# Substitutions in a nanobody against a Bacillaceae replication protein

The target is a replication protein from Bacillaceae: MAKYRMIQTNFWTNPIVSEEMTPEDKYFFLYLLTNPHTTQIGIYRITKKQMAFDTGYSIETIHSLMDRMDRHHDVIRYNPDTRELAIKNWGKYNLHKGGKPINDCIISELQEVQDTSLIPYI

The starting nanobody, numbered sequentially like the target, is: QVKLQESGGGLVQPGESLTLSCAVSVRIFKGIFVGWYRQAPGKQREMVASIITEGFRLYLDSVKGRFTVSRDNTKNTVKLQMNSLKPEDTAIYYCNALAGHGKGSQRYWGQGTQVTVSS

The two are predicted to dock like this:
Amino acid sequence: MAKYRMIQTNFWTNPIVSEEMTPEDKYFFLYLLTNPHTTQIGIYRITKKQMAFDTGYSIETIHSLMDRMDRHHDVIRYNPDTRELAIKNWGKYNLHKGGKPINDCIISELQEVQDTSLIPYI
Amino acid sequence: QVKLQESGGGLVQPGESLTLSCAVSVRIFKGIFVGWYRQAPGKQREMVASIITEGFRLYLDSVKGRFTVSRDNTKNTVKLQMNSLKPEDTAIYYCNALAGHGKGSQRYWGQGTQVTVSS
Repeated sequence: MAKYRMIQTNFWTNPIVSEEMTPEDKYFFLYLLTNPHTTQIGIYRITKKQMAFDTGYSIETIHSLMDRMDRHHDVIRYNPDTRELAIKNWGKYNLHKGGKPINDCIISELQEVQDTSLIPYI
Repeated sequence: QVKLQESGGGLVQPGESLTLSCAVSVRIFKGIFVGWYRQAPGKQREMVASIITEGFRLYLDSVKGRFTVSRDNTKNTVKLQMNSLKPEDTAIYYCNALAGHGKGSQRYWGQGTQVTVSS
């Protein structure tokens, strides 16, 4: 699990975030970008139940926020069968250019992706 | 289900170039992640280059700047352009695909193509 995750300050200047997201949308999107389940590639496994536990929202609120992130804001994809979440354009937020250790980590994470149709979005 | 066939290997002199091609036989090429690996005699197989997205490509440090991986979705191929070849690039080169259909993914390997850079 990640010990920390840095976010670029251009999160706040993204027009979708600054102009279209409610405060709850912004909080939830920041949660999705920074929680301990995040990975180097921006595809990670998480349940909606875990999201509710971590954020303090009810499960029904999580369903609504997830739908807004996916359908309205178009910033994520979620496969409910494999429980995999992909952050669209993850490289805008956290991808690293790296040497062999980082490349090995990225390849290892990619090899664990169950729904490979998510990969083109990152 | 997914079949991979490498081509373009051969014998070249140091400093020359080769282009490897991986033909991917699959109904839906979208969502197939393809990378290039190589294995020299007595060594472990190592990742050489992978194309994740158009803007997200990985390279082994020793080939960075010399090799370029690209993807042609109209021909269902992934190519490895290898420039400024060196004797240490001598190996069998394999393409590898990671493909999933909803609930799981599986890795597929080609048969490999020999690249020999003689001195």

All structures and binding changes here are computed rather than measured, reflecting how a predictive model judges each mutant's interface.

1. G31L+A99T would impair recognition of the target. True? Not true; predicted recognition stays about steady. Binder position 31 loses its backbone hydrogen bond to target T116, and position 99 stops grazing that residue. The pose shifts and binder I32 and T53 meet target I119, perhaps offsetting the losses. The starting design remains the template, the best design so far, on which each mutant is built.

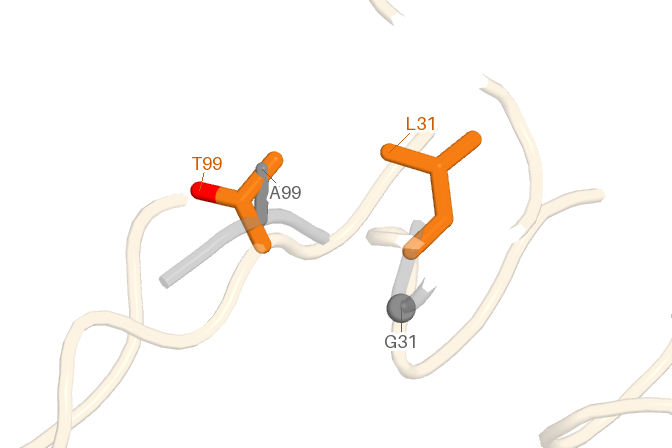
G31L+A99T, with the old binder overlaid on the new pose, old side chains gray and new ones orange; target residues, otherwise blue, are too distant to appear. Throughout, dashed lines are the polar contacts of just the one model drawn; a bond that most other predictions lack is treated as absent in the text.

2. Does T53I+S105P bind more tightly than the template? No, it is predicted to bind far less tightly. Binder T53 rests against target P120 and I122, while binder S105 hydrogen-bonds to the backbone of target V113. Both hydroxyls disappear and proline constrains CDR3, any of which could matter, but the mutant cannot be placed reliably.

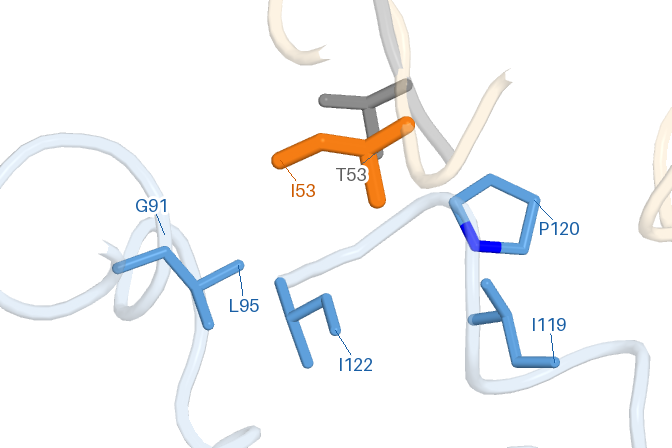
T53I beside target I119, P120 and I122.

3. Does G31S+L98F gain or lose affinity? It gains predicted affinity and becomes the template. Binder F98 keeps leucine's contact with target Q111, though positions 31 and 98 both let go of target T116. Elsewhere, binder G102 forms a backbone-to-backbone hydrogen bond with target Q114, and binder F56 trades target L95 for H96. The benefit may therefore be indirect, and neither substitution can claim it alone.

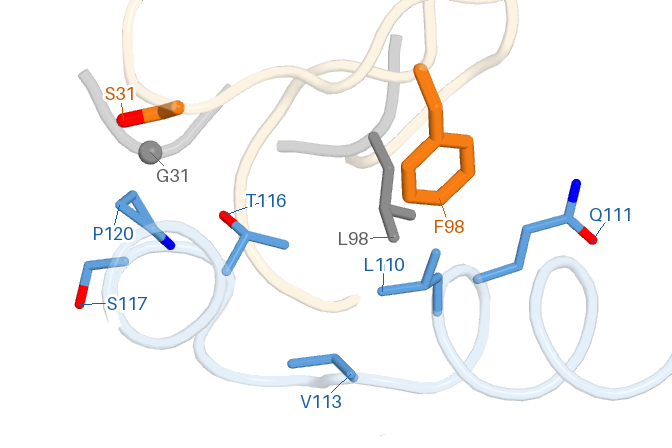
G31S+L98F with target L110, Q111, T116 and P120.

4. How would binding shift if the binder took on G55E+L58P? It is expected to weaken sharply. Binder L58 lies against target N103, I106 and I107, and binder G55 skims target G91 and K92. No dependable pose emerges. Proline may remove hydrophobic packing and distort the strand, while glutamate may fit poorly where glycine sits.

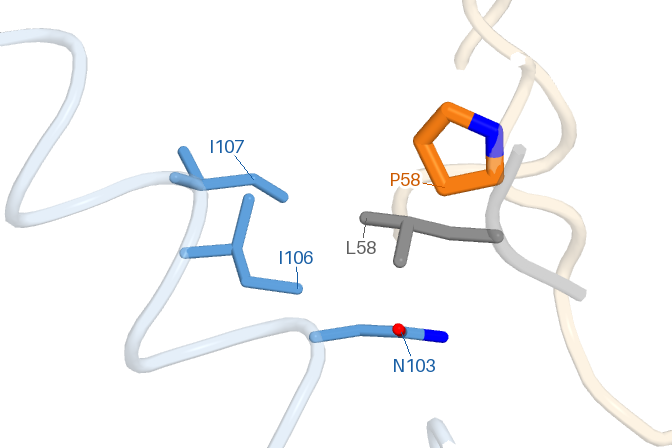
L58P facing target N103, I106 and I107.

5. Would you keep G55P+F56R or drop it? Drop it; predicted binding suffers badly. Binder F56, in CDR2, nestles among target I41, G91, H96, I106 and I122. This largely nonpolar pocket probably suits a phenyl ring better than charged arginine, though proline could also bend the loop. The mutant's placement is too uncertain to tell.

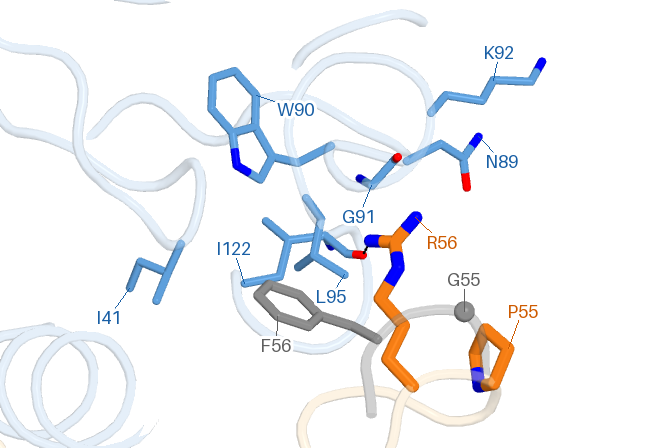
G55P+F56R near target I41, W90, G91 and I122.

6. F56P+Y59H would impair recognition of the target. True? True, modelled recognition is severely impaired, and no trustworthy complex results. In the template, binder F56 fills its pocket and the backbone of binder Y59 hydrogen-bonds to target N103. Proline is unlikely to reach as far as the aromatic ring, although this pair does not isolate its effect.

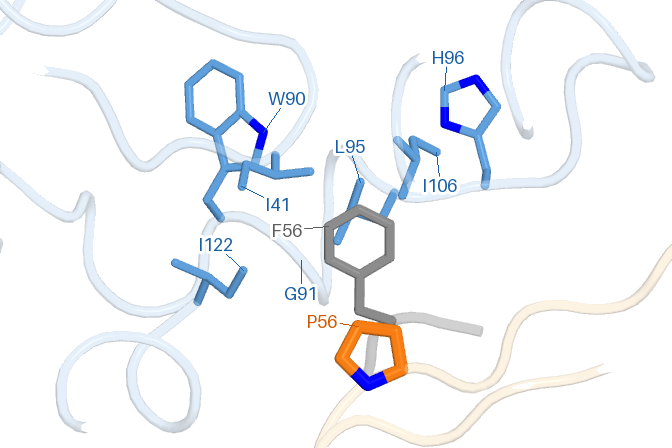
F56P amid target I41, W90, H96, I106 and I122.

7. Does F33R+I52L bind more tightly than the template? No, far less tightly, by prediction. Binder F33 in CDR1 and I52 in CDR2 both touch target L110, and I52 also reaches target I122. The new contacts cannot be established, but burying a charge or altering side-chain branching could disrupt this hydrophobic patch.

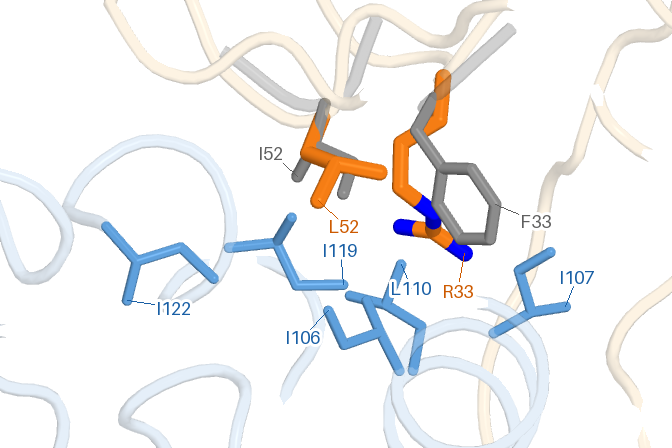
F33R+I52L opposite target I106, I107, L110 and I122.

8. Does T53D+G102D gain or lose affinity? It loses much of its predicted affinity. Binder T53 contacts target P120 and I122 and hydrogen-bonds to the latter's backbone, while binder G102 pairs its backbone with target Q114. With no reliable pose, one can only infer that aspartate is costly beside nonpolar residues, or that CDR3 needs glycine's flexibility.

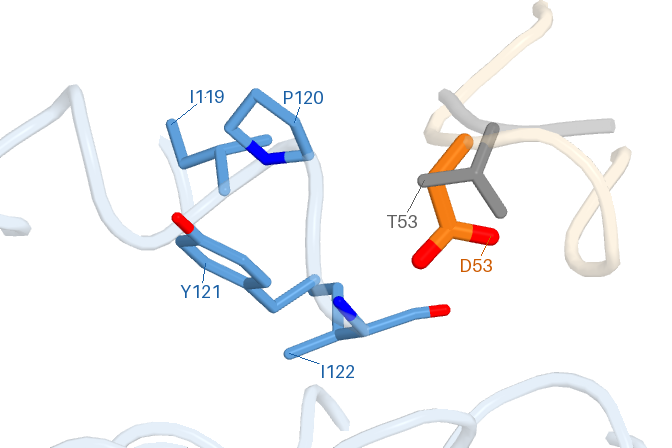
T53D overlaid on the earlier pose, beside target I119, P120, Y121 and I122.

9. How would binding shift with T53D+G55F? The model has it weakening greatly. Binder D53 only brushes target I119 and P120, giving up threonine's hold on target I122, and binder F55 finds no lasting partner. Binder F56 also loses target I41 and I106. Both mutants containing T53D fare poorly, which suggests, without proving, that charge is unwelcome there.

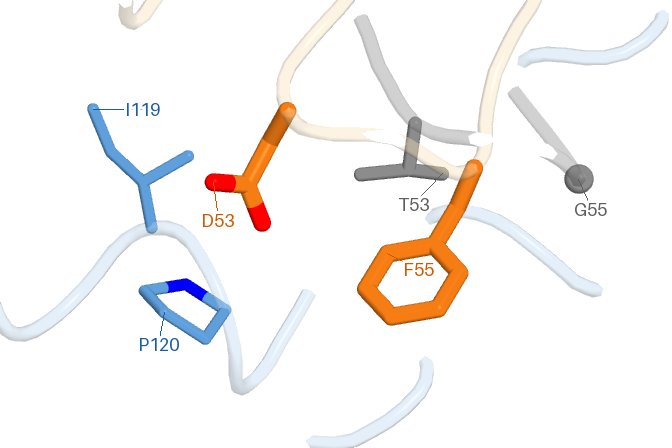
T53D+G55F near target I119 and P120, with the old binder overlaid on the new pose.

10. Would you keep Y59H+R107L or drop it? Keep it; predicted binding improves, making this the template. Binder R107, in CDR3, only grazes target I107 and Q111, whereas leucine settles against Q111. Binder I32 gains target T116 and I119. The added packing may outweigh the hydrogen bond that position 59 loses with target N103. Since Y59H is tolerated here, F56P looks the likelier problem in mutant 6.

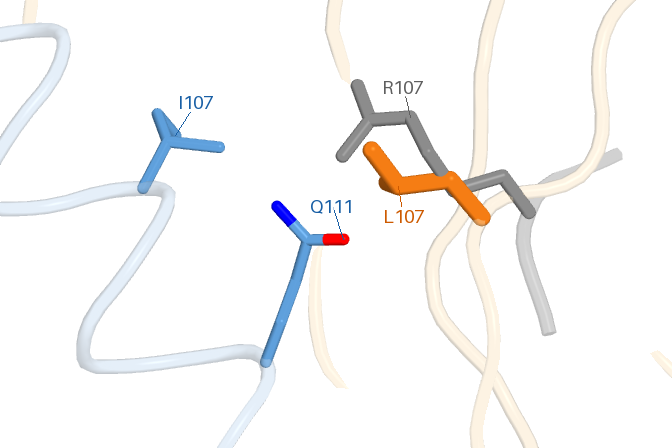
R107L alongside target I107 and Q111.

11. F56N+L58Y would impair recognition of the target. True? True, computed recognition falls steeply, leaving the pose unresolved. Small, polar asparagine probably underfills the pocket that binder F56 occupies. Tyrosine may also be too bulky where binder L58 meets target I106 and I107.

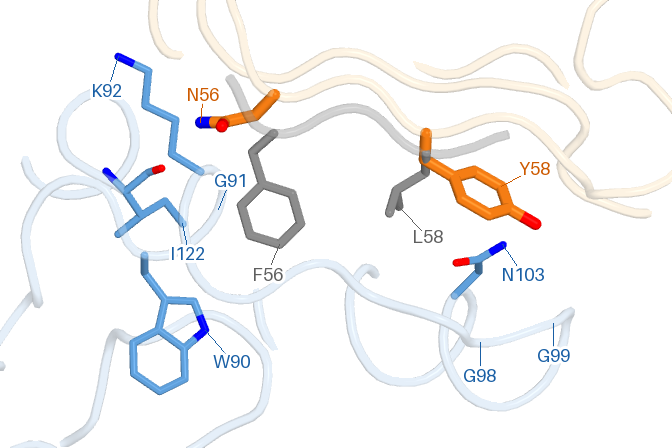
F56N+L58Y overlaid on the earlier pose, with target W90, G91, G98, N103 and I122.

12. Does F98L+S105L bind more tightly than the template? Yes, it is predicted to bind more tightly, and it becomes the template. Binder F98 contacts target Q111, but the restored leucine also reaches target I107 and L110. Binder position 105 goes from skimming target T116 to leaning on L110, with a backbone hydrogen bond to Q111. The pose shifts, bringing binder F33 onto target I106 and I107 and letting framework Y37 hydrogen-bond to target N103. Together, the CDR3 leucines seem to suit this helix's hydrophobic face.

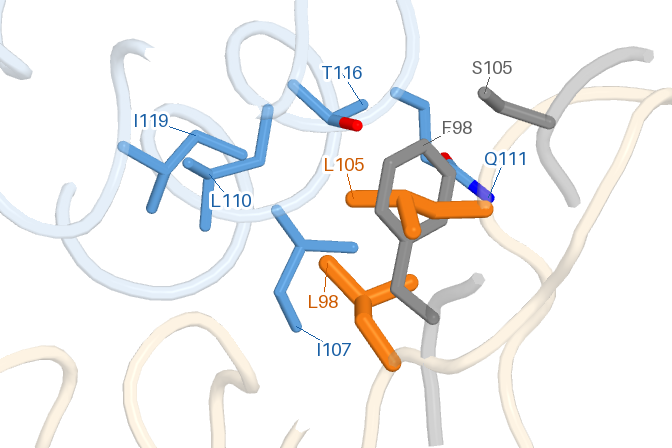
F98L+S105L with target I107, L110, Q111 and T116.

13. Does I52L+L105Q gain or lose affinity? It loses predicted affinity. Binder L52 keeps target L110 and I122 and adds I119. Binder Q105 exchanges packing against target L110 for a hydrogen bond to its backbone, and binder K103 gains a salt bridge with target E112. The lost leucine packing may matter, but these contacts do not clearly explain the decline.

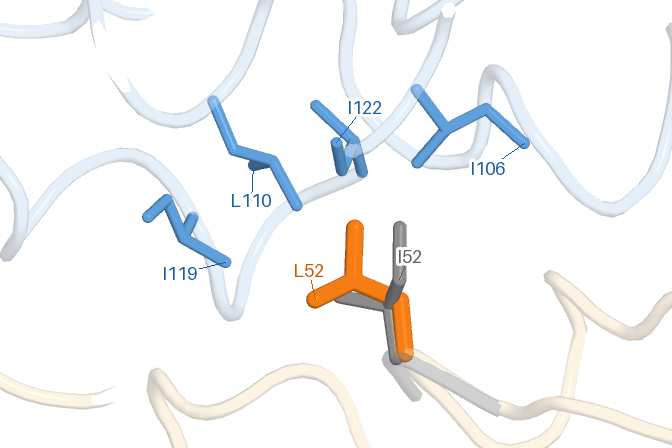
I52L among target I106, L110, I119 and I122.

14. How would binding shift with S50V+I52M? It is predicted to weaken drastically, with no credible placement on the target. Binder S50 hydrogen-bonds to target N103, which a valine side chain cannot do. Methionine, longer and more flexible than binder I52, may also sit less snugly against target L110 and I122.

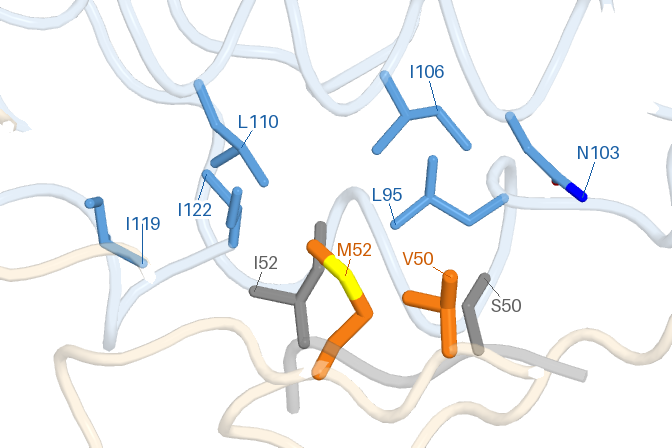
S50V+I52M near target N103, I106, L110 and I122.

15. Would you keep L58R+L105F or drop it? Drop it; modelled binding suffers heavily. The nanobody docks differently: its position 58 leaves target G98, I102 and I106 to hydrogen-bond with the backbone of target L110, Q111 and V113. Binder position 105 moves from target L110 into the pocket that binder F56 fills in the template. These new contacts apparently cannot replace the earlier fit.

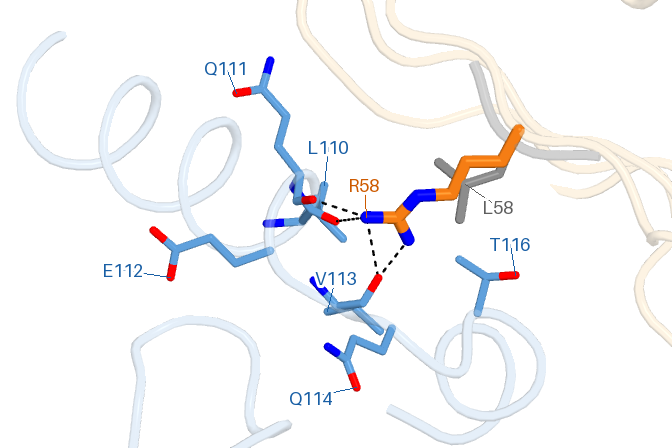
L58R by target L110, Q111, V113 and T116, with the old binder overlaid on the new pose.

16. F33S+L105S would impair recognition of the target. True? True, and the predicted loss is large. Binder F33 spans target N103, I106, I107 and L110, whereas serine merely brushes target I119. Binder S105 bonds to the backbone of target L110 but lacks leucine's packing. As the pose shifts, binder Y37 and S50 lose their hydrogen bonds to target N103, suggesting that hydrophobic bulk holds these polar contacts in register.

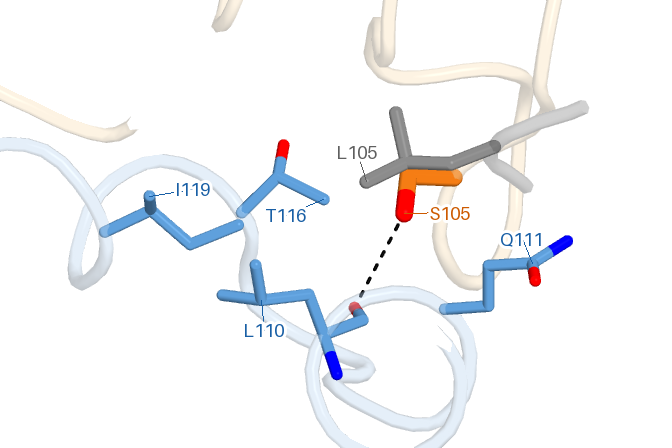
L105S beside target L110, Q111, T116 and I119.

17. Does F33L+Q106R bind more tightly than the template? No, less tightly in the model. Binder L33 retains target I107 and L110 but misses N103 and I106, and binder position 106 loses a faint contact with target Q111. Leucine plausibly covers too little of the helix, though arginine may contribute.

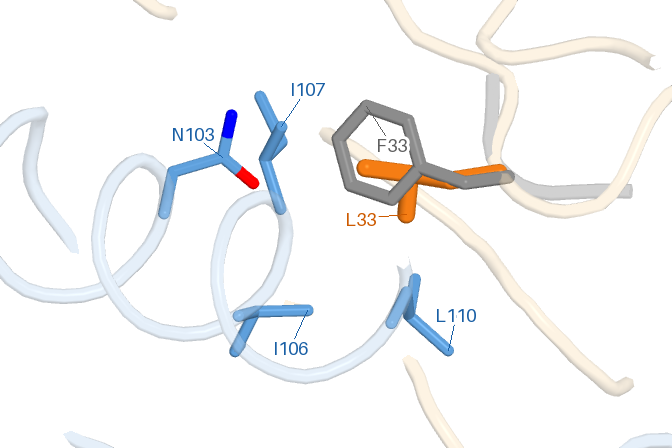
F33L facing target N103, I106, I107 and L110.

18. Does I52L+T53I gain or lose affinity? Its computed affinity drops a long way, and its pose is uncertain. Binder I52 and T53 together cover target L110, P120 and I122. Both replacements are hydrophobic, so exact shape, or threonine's hydroxyl, may count for more here than oiliness.

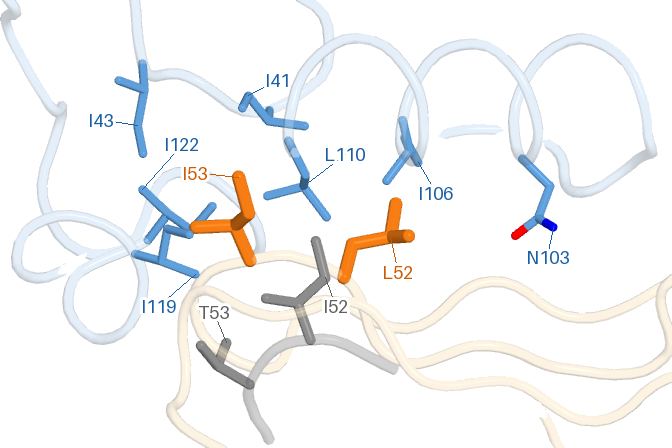
I52L+T53I overlaid on the earlier pose, with target I106, L110, I119 and I122.

The best design overall is mutant 12, which carries G31S+Y59H+S105L+R107L, with position 98 back at leucine. Its interface is confidently modelled, and it is predicted to bind far better than the starting nanobody: QVKLQESGGGLVQPGESLTLSCAVSVRIFKSIFVGWYRQAPGKQREMVASIITEGFRLHLDSVKGRFTVSRDNTKNTVKLQMNSLKPEDTAIYYCNALAGHGKGLQLYWGQGTQVTVSS

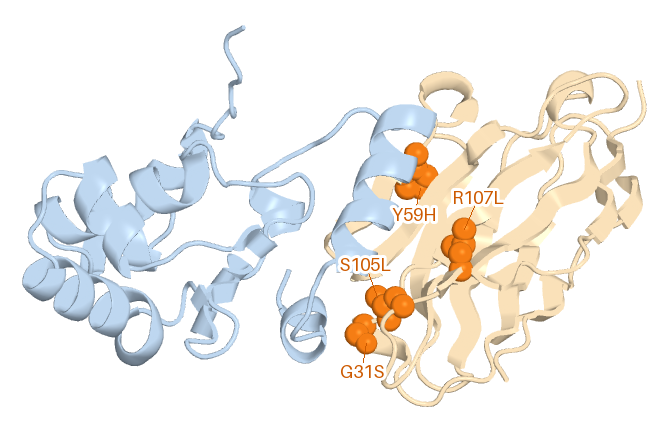
The whole final complex, with the target pale blue, the binder pale orange and side chains that differ from the start as orange spheres.

For this target, the predictions favor closely fitted hydrophobic side chains. Binder F33, L58, L98 and L105 cover the target helix bearing I106, I107, L110 and Q111, with an aromatic ring apparently preferred at 33 and leucines at the rest. Binder F56 supplies a ring for the pocket of target I41, W90, G91, I106 and I122, while the β-branched binder residues I52 and T53 meet target L110, P120 and I122. Binder Y37 and S50 offer hydroxyls for hydrogen bonding to target N103.

The predictions disfavor mutants with charge at binder positions 33, 53, 56 or 58, proline in CDR2, smaller side chains at 33 or 56, a reshaped 52, or a polar replacement for L105. Because the substitutions come in pairs, each of these preferences is an inference about a position rather than an isolated effect.